The target is a metal-binding protein from Gammaproteobacteria, with this sequence: MNRSITSLMLSSALLLGGAATAQAAMPDEATLYMNPECGCCHEYARLLEERGVAVTVIDDVEVGKIKQQVGLPYGKGSCHTTLMGDYAIEGHVPFEAIETLFKQRLNVGGIGLAGMPIGTPGMPGPKQGDWEVYQFTDQEPMPFMTL

The starting design is a 94-residue minibinder: GYITAEEYDEENGMYYFEFESEEGEIFDIYILEDLKNLKEDEKELKKLVEKVVEKVKEKYAEYLEEFPALEFKFEDYDIFINKDGDKYEILIVN

Folding the sequences together gives this model.
Amino acid sequence: MNRSITSLMLSSALLLGGAATAQAAMPDEATLYMNPECGCCHEYARLLEERGVAVTVIDDVEVGKIKQQVGLPYGKGSCHTTLMGDYAIEGHVPFEAIETLFKQRLNVGGIGLAGMPIGTPGMPGPKQGDWEVYQFTDQEPMPFMTL
Amino acid sequence: GYITAEEYDEENGMYYFEFESEEGEIFDIYILEDLKNLKEDEKELKKLVEKVVEKVKEKYAEYLEEFPALEFKFEDYDIFINKDGDKYEILIVN
């Protein structure tokens, strides 16, 4: 009497729910250069830390020299300069723009937002208009994002 | 110079003033007040606007030609400045 039964059904689609490290698009460290009495600069650093970035604040150097070293375009500066990975981040750049920079990995010196517009990260008040984030090398800045 | 426009944003607790200098520079000044300490003395706010503009022009005009962003303290206020060409945006926080 009968019978071989049968085929191992090897159709176990093992969905390994491994712990996906949700990799932040931003590096986990930054250095922020500012003048000592800049409250909005400190707030920007605090907001970066809320996003898991360990921020070293340096407030005992001439910030203008750091801006020159990174090749910041004239007239496009802000109250602080943040170094992240291989990039300079000038001013109160919204974090979406930083995340986009690191996803694209552009071959540039950095990105920036001129001045310190009302309502940007670290600034008080409501947003007043569009924010024109630029990208730069040691040459003319170019558009990067409008937020 | 003199104040050329004014507006109050009740939702955000924010006063707006436009100031034009004799040189034709435009200052957009926003005063953001803590709602707990809201004052409605318009005369005092206009005096504050004029004092802040005078301080900026006297002390920081040359700096702002090169560095178009500045924070400083003035009396009990925090002052935040942007400059774009001949236009200034100033936020005053109590």

The site is mostly loops. It includes the target's Cys38 to Cys40, a region around Ser78 and Cys79, and a stretch from Ala114 to Gln128 rich in glycine, proline and methionine. The binder faces it mainly with beta strands. Every structure and binding effect here is computed, not measured. Each step mutates the best design so far and is compared with it.

What happens with p.Glu66Leu + p.Ile81Thr? In the starting binder, Glu66 grazes target Tyr74 and Ile81 grazes target Met116. The variant ranks far worse. It cannot be placed on the target with confidence, a result that such faint contacts do not explain.

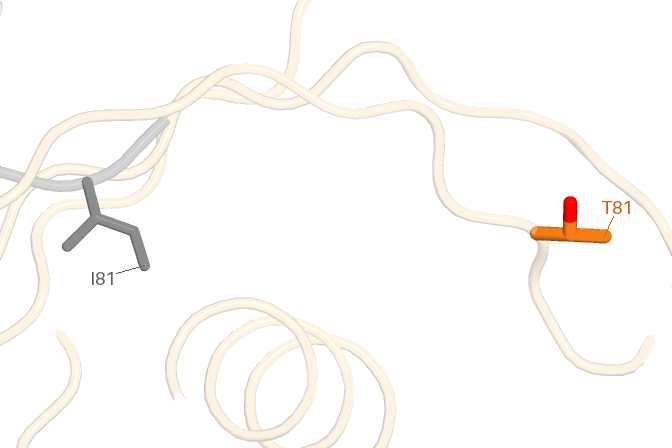
The p.Ile81Thr variant is overlaid on the earlier pose, with no target residue near enough to draw; close-ups show old side chains in gray, new ones in orange and target residues in blue. In every panel, a dashed line is a polar contact in that particular model; the text counts only contacts that most of the models share.

How does p.Glu11Lys + p.Leu70Tyr fare? Glu11 lies in a loop with no lasting target contact, while Leu70, on strand 4, brushes target Met116. The predicted effect is positive, and both mutations are kept. Neither new residue adds a contact, but binder Glu66, Pro68 and Asn82 now rest against target Tyr74, Gly75 and Pro117, respectively. The benefit may be indirect, through how the binder sits.

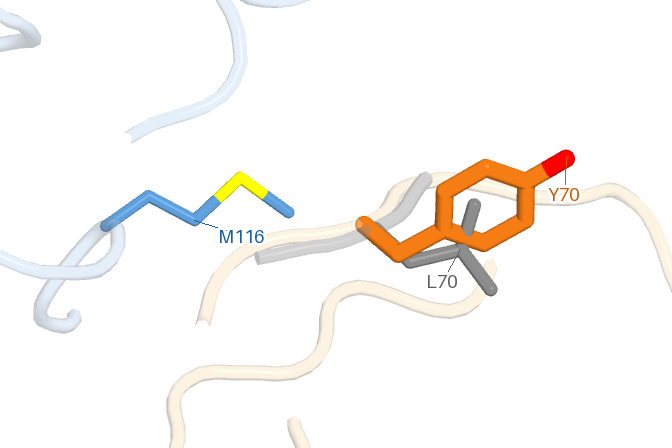
The p.Leu70Tyr mutation beside target Met116.

What about p.Tyr30Arg + p.Phe67Leu + p.Pro68Arg? Tyr30 lies against target Ile118 and Gln128, hydrogen bonding to the latter. Phe67, in the binder's helix, meets target Gly64 and Lys67, and Pro68 meets target Gly75 and Gly77. The calculation disfavors the set. Arg30 keeps only the hydrogen bond, Leu67 and Arg68 make no stable contact, and binder Glu89 lets go of target Ile118. Losing the packing of these rings probably outweighs a new contact between binder Leu32 and target Gly125.

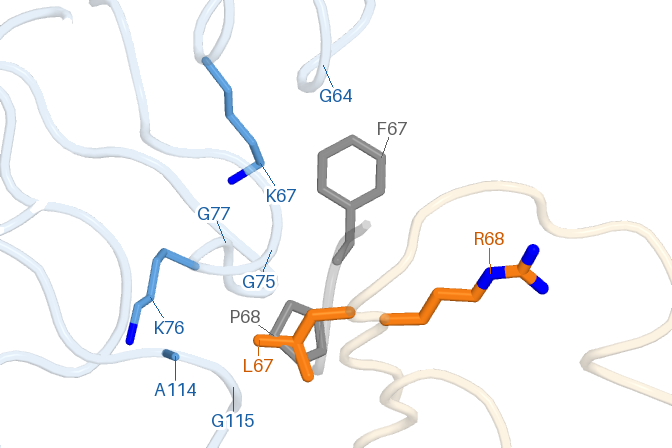
The p.Pro68Arg and p.Phe67Leu mutations with target Gly64, Lys67, Gly75 to Gly77, Ala114 and Gly115.

Where does p.Glu20Leu + p.Val49Ala + p.Ile81Ala + p.Asn82Ser lead? Glu20 and Val49 have no regular partner on the target, and Ile81 only skims it. Asn82, on strand 5, contacts target Gly115 to Pro117 and hydrogen bonds to the Met116 backbone. Predicted affinity is higher, so all four carry forward. Ser82 gives up Pro117 but keeps Gly115 and the hydrogen bond, the other three remain marginal, and the backbone of binder Glu65 gains a hydrogen bond to target Tyr74. Smaller side chains may help strand 5 settle, though no single mutation can take the credit.

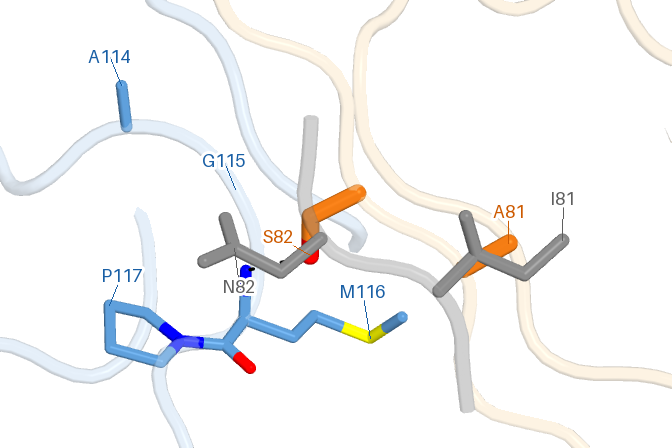
The p.Asn82Ser and p.Ile81Ala mutations alongside target Ala114 to Pro117.

What does p.Glu66Tyr + p.Pro68Leu + p.Ala69Asp + p.Leu91Ile do? Glu66 is at the fringe of target Tyr74, and Pro68 rests on target Gly75 and Gly77. Ala69 nestles among target Ser78, Cys79, Gly115 and Met116, while Leu91 spans target Ile118 and Pro124. The modelled interaction gets weaker. Tyr66 packs against Tyr74 and Asp69 hydrogen bonds to the Cys79 backbone, but Leu68 loses Gly77, Ile91 loses Pro124, and binder Glu65 loses its hydrogen bond. Partly burying a charge at position 69 may cost more than its new bond repays.

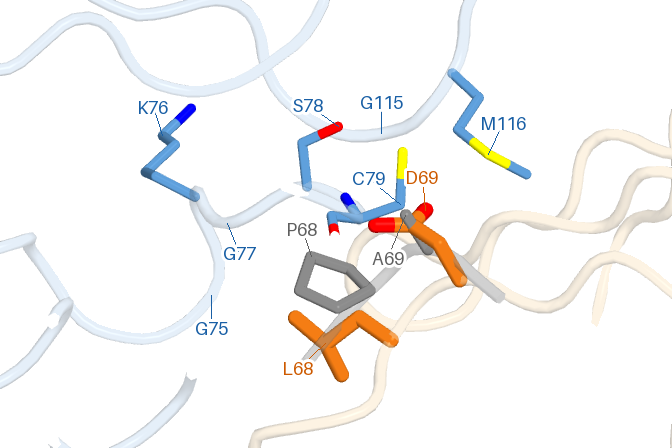
The p.Ala69Asp and p.Pro68Leu mutations amid target Gly75 to Cys79, Gly115 and Met116.

What comes of p.Met14Gln + p.Ser82Asp + p.Glu89Arg? Met14 leans on target Pro126, Ser82 bonds to the target's Met116 backbone, and Glu89 lies against target Ile118. This combination ranks worse. Gln14 trades Pro126 for a hydrogen bond to target Gln128, Asp82 keeps the serine's contacts, and Arg89 adds target Pro117. Plausible costs are the lost nonpolar contact and a new charge beside a largely nonpolar loop.

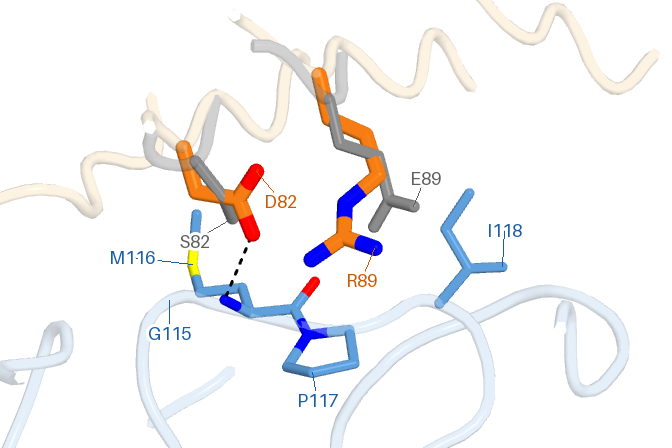
The p.Ser82Asp and p.Glu89Arg mutations next to target Gly115 to Ile118.

How does the calculation treat p.Glu66Arg + p.Phe80Trp? Glu66 hardly reaches target Tyr74, whereas Phe80 sits centrally among target Cys40, Met116, Met123 and Pro124. The predicted effect is strongly negative. Arg66 finds no steady partner. Trp80 keeps the same neighbors, but binder Glu65, Pro68 and Val93 lose target Tyr74, Gly75 and Pro124, despite a new salt bridge from binder Asp84 to target Lys76. The larger ring may be nudging the binder out of place.

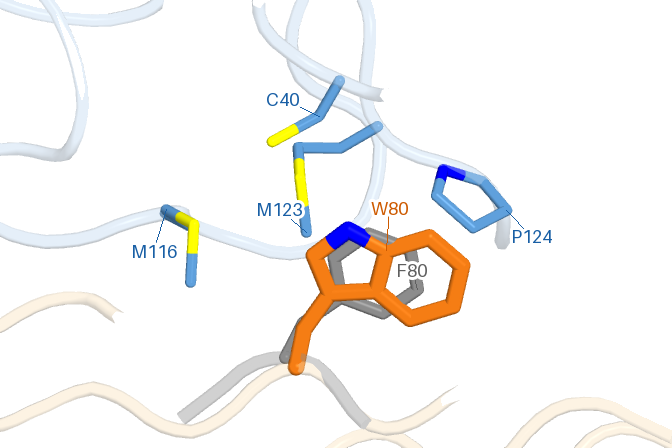
The p.Phe80Trp mutation among target Cys40, Met116, Met123 and Pro124.

And p.Phe67Ala + p.Glu71Gly + p.Ala81Met + p.Leu91Ser? Phe67 covers target Gly64 and Lys67, and Glu71 hydrogen bonds to the backbone of target Gly39 and Cys40. Ala81 grazes target Met116, and Leu91 bridges target Ile118 and Pro124. The variant is heavily disfavored by the calculation. No reliable binding pose emerges, probably because side chains supporting separate parts of the interface are cut back together.

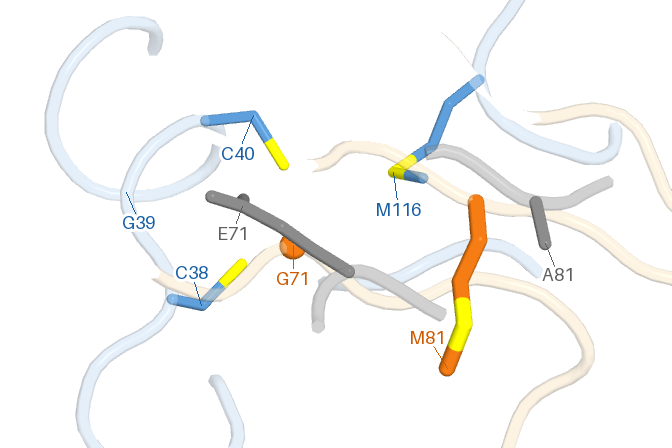
The p.Glu71Gly and p.Ala81Met mutations with target Cys38 to Cys40 and Met116.

What is the effect of p.Met14Gln + p.Glu66Gln + p.Ala69Ser? Met14 contacts target Pro126, Glu66 skims target Tyr74, and Ala69 fits between the target's Ser78 and Met116 loops. Predicted affinity is much lower. Gln14 again switches to target Gln128, Gln66 only brushes the target helix around Lys67, and Ser69 loses target Ser78 and Cys79. Binder Glu65 and Pro68 also slip from target Tyr74 and Gly75. Like aspartate, serine may be too polar for position 69.

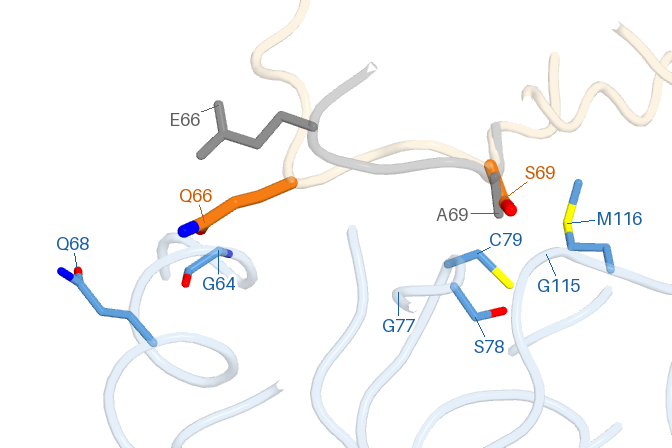
The p.Ala69Ser and p.Glu66Gln mutations near target Gly64, Gln68, Gly77 to Cys79, Gly115 and Met116.

How about p.Ala69Gly + p.Glu89Gly? Ala69 presents a methyl group to target Ser78, Cys79, Gly115 and Met116, and Glu89 rests on target Ile118. The modelled interaction gets much weaker. Gly69 scarcely reaches those neighbors, and Gly89 has no lasting contact. Besides removing packing, glycines may destabilize the two strands they occupy.

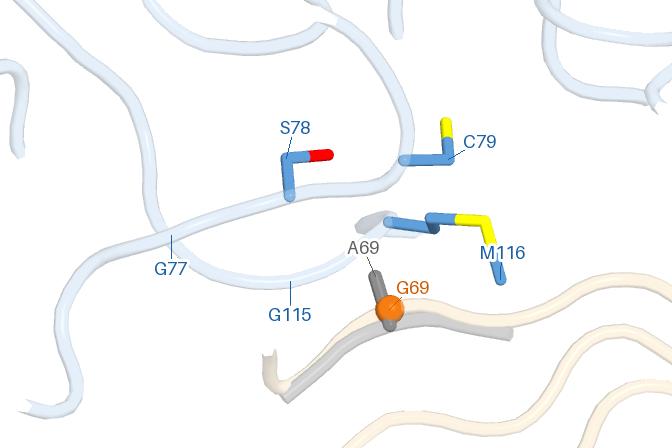
The p.Ala69Gly mutation with target Gly77 to Cys79, Gly115 and Met116.

What follows from p.Glu65Asp + p.Tyr70Phe + p.Glu71Arg? Glu65 bonds through its backbone to target Tyr74, Tyr70 brushes target Met116, and Glu71 bonds to the target backbone at Gly39 and Cys40. The design ranks much worse. Asp65 disengages, Phe70 stays peripheral, and Arg71 touches Gly39 without either hydrogen bond. Binder Ser82 loses its backbone bond too. Arginine cannot accept hydrogen bonds from backbone NH groups as glutamate can, and here it seems to offer little in exchange.

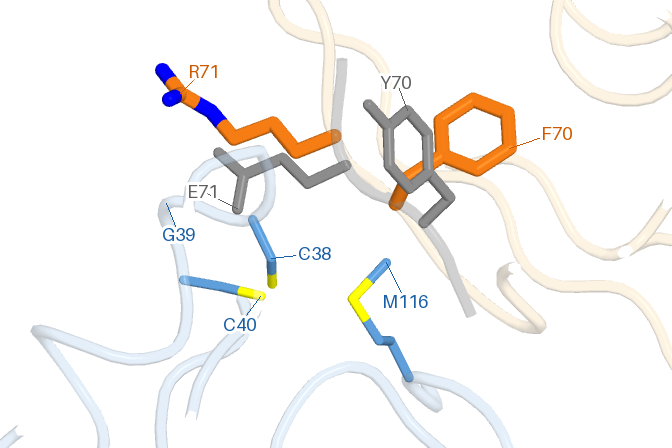
The p.Glu71Arg and p.Tyr70Phe mutations beside target Cys38 to Cys40 and Met116.

Does p.Leu32Asp + p.Ala81Met shift the picture? Both original residues contact the target only lightly, Leu32 at Pro124 and Gly125, and Ala81 at Met116. The calculation strongly disfavors the pair. Asp32 makes no steady contact and Met81 remains marginal, while binder Ser82 loses its hydrogen bond and Val93 leaves target Pro124. A charge near this nonpolar patch, or added bulk on strand 5, could be disturbing the neighbors.

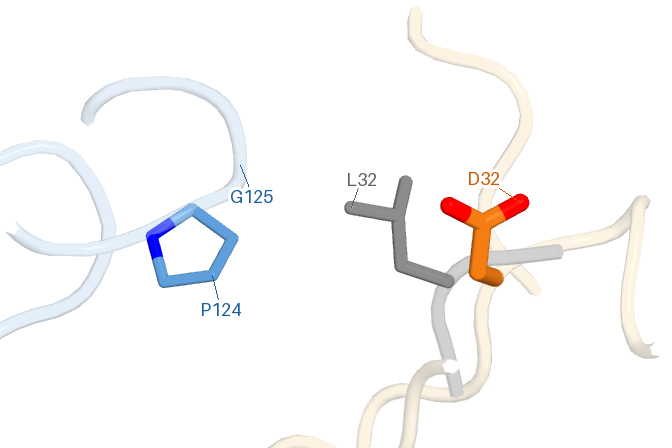
The p.Leu32Asp mutation by target Pro124 and Gly125.

What does p.Gly13Asn + p.Pro68Gly + p.Asp84Val bring? Gly13 and Asp84 have no consistent target contact, while Pro68 sits on target Gly75 and Gly77. The variant ranks better and becomes the best design so far. Asn13 stays off the target and Gly68 just grazes target Gly77 and Gly115, but Val84 packs against target Ala114. Binder Glu65 now bonds to target Tyr74 through its side chain instead of its backbone. The added nonpolar contact and a more flexible loop may both help, though their effects cannot be separated.

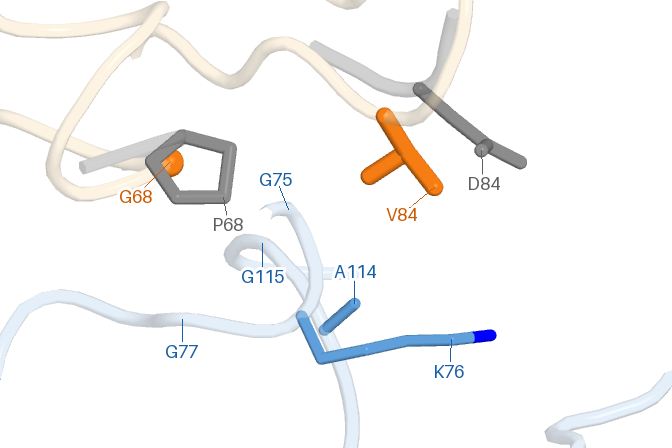
The p.Pro68Gly and p.Asp84Val mutations with target Gly75 to Gly77, Ala114 and Gly115.

How does p.Glu65Ser + p.Glu71Pro compare? Both glutamates form hydrogen bonds, Glu65 with target Tyr74 and Glu71 with the backbone of target Gly39 and Cys40. Predicted affinity is essentially unchanged, and the mutations are not kept. The bonds disappear, but Pro71 nestles against target Cys38, Cys40, Cys79 and Met116, and binder Glu66 packs against Tyr74. Close packing apparently can stand in for these polar contacts.

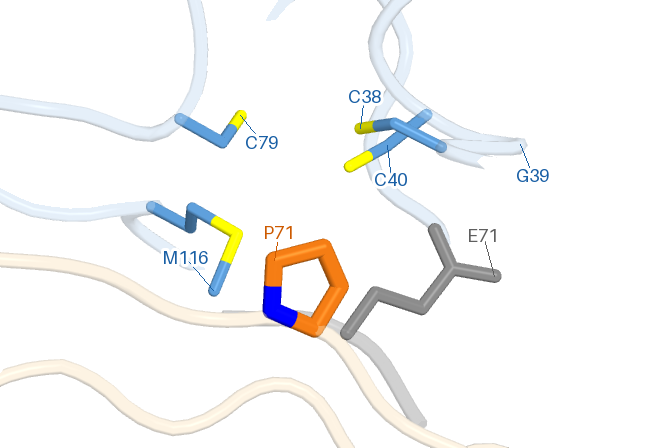
The p.Glu71Pro mutation among target Cys38 to Cys40, Cys79 and Met116.

What happens with p.Glu65Asp + p.Ala69Ser + p.Ala81Ile + p.Val84Lys? Glu65 bonds to target Tyr74, Ala69 fills its niche by target Ser78 and Cys79, Ala81 skims target Met116, and Val84 meets target Ala114. Predicted affinity is far lower. The shorter Asp65 loses the bond, Ile81 adds nothing, and Lys84 leaves Ala114. Ser69 hydrogen bonds to the Cys79 backbone but gives up packing there and at Ser78. Once more, a new polar contact seems not to cover the losses.

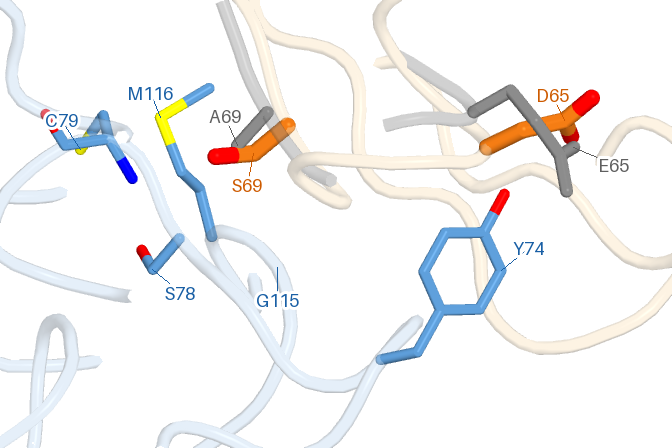
The p.Ala69Ser and p.Glu65Asp mutations with target Tyr74, Ser78, Cys79, Gly115 and Met116.

The best design overall carries p.Glu11Lys + p.Gly13Asn + p.Glu20Leu + p.Val49Ala + p.Pro68Gly + p.Leu70Tyr + p.Ile81Ala + p.Asn82Ser + p.Asp84Val. It ranks far better than the start, and its interface is predicted with confidence.

Its sequence is: GYITAEEYDEKNNMYYFEFLSEEGEIFDIYILEDLKNLKEDEKELKKLAEKVVEKVKEKYAEYLEEFGAYEFKFEDYDIFASKVGDKYEILIVN

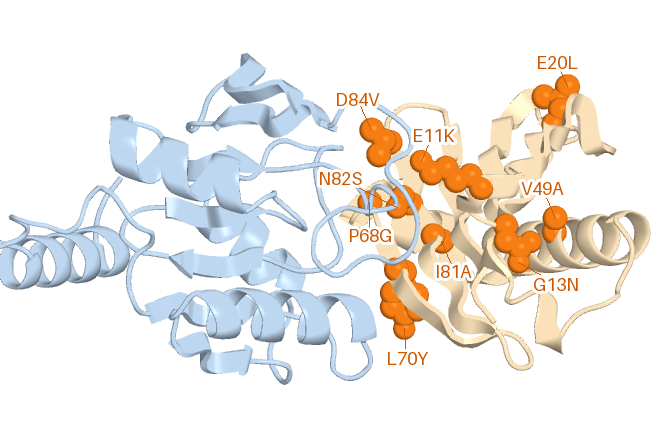
The final complex, with the target in pale blue, the binder in pale orange and side chains that differ from the start as orange spheres.

So what does this target want? Because mutations always came in groups, preferences at single positions are inferences. The predictions favor a closely fitted, mostly nonpolar surface. At its center are binder Ala69, between the target's Ser78 and Met116 loops, and Phe80, against target Cys40, Met116, Met123 and Pro124. Binder Tyr30, Glu89, Leu91 and Val93 cover target Ile118 and Pro124 between them. At the edges, binder Met14 meets target Pro126, Phe67 meets the target helix, and Val84 meets target Ala114.

The favored polar contacts run from binder Ser82 to the target's Met116 backbone, from Glu65 to target Tyr74, and from Glu71 to the target backbone at Gly39 and Cys40, although proline at 71 is tolerated alongside serine at 65. Small residues suit binder positions 68 and 81.

The predictions argue against replacing Ala69 with glycine or a polar residue, enlarging Phe80, trimming Phe67 or Leu91, and placing aspartate at 32 or 65 or arginine at 71. Every variant that replaces Glu66 also ranks worse, for reasons its light contact leaves unclear. A new hydrogen bond that comes at the expense of packing is generally a poor trade in these models.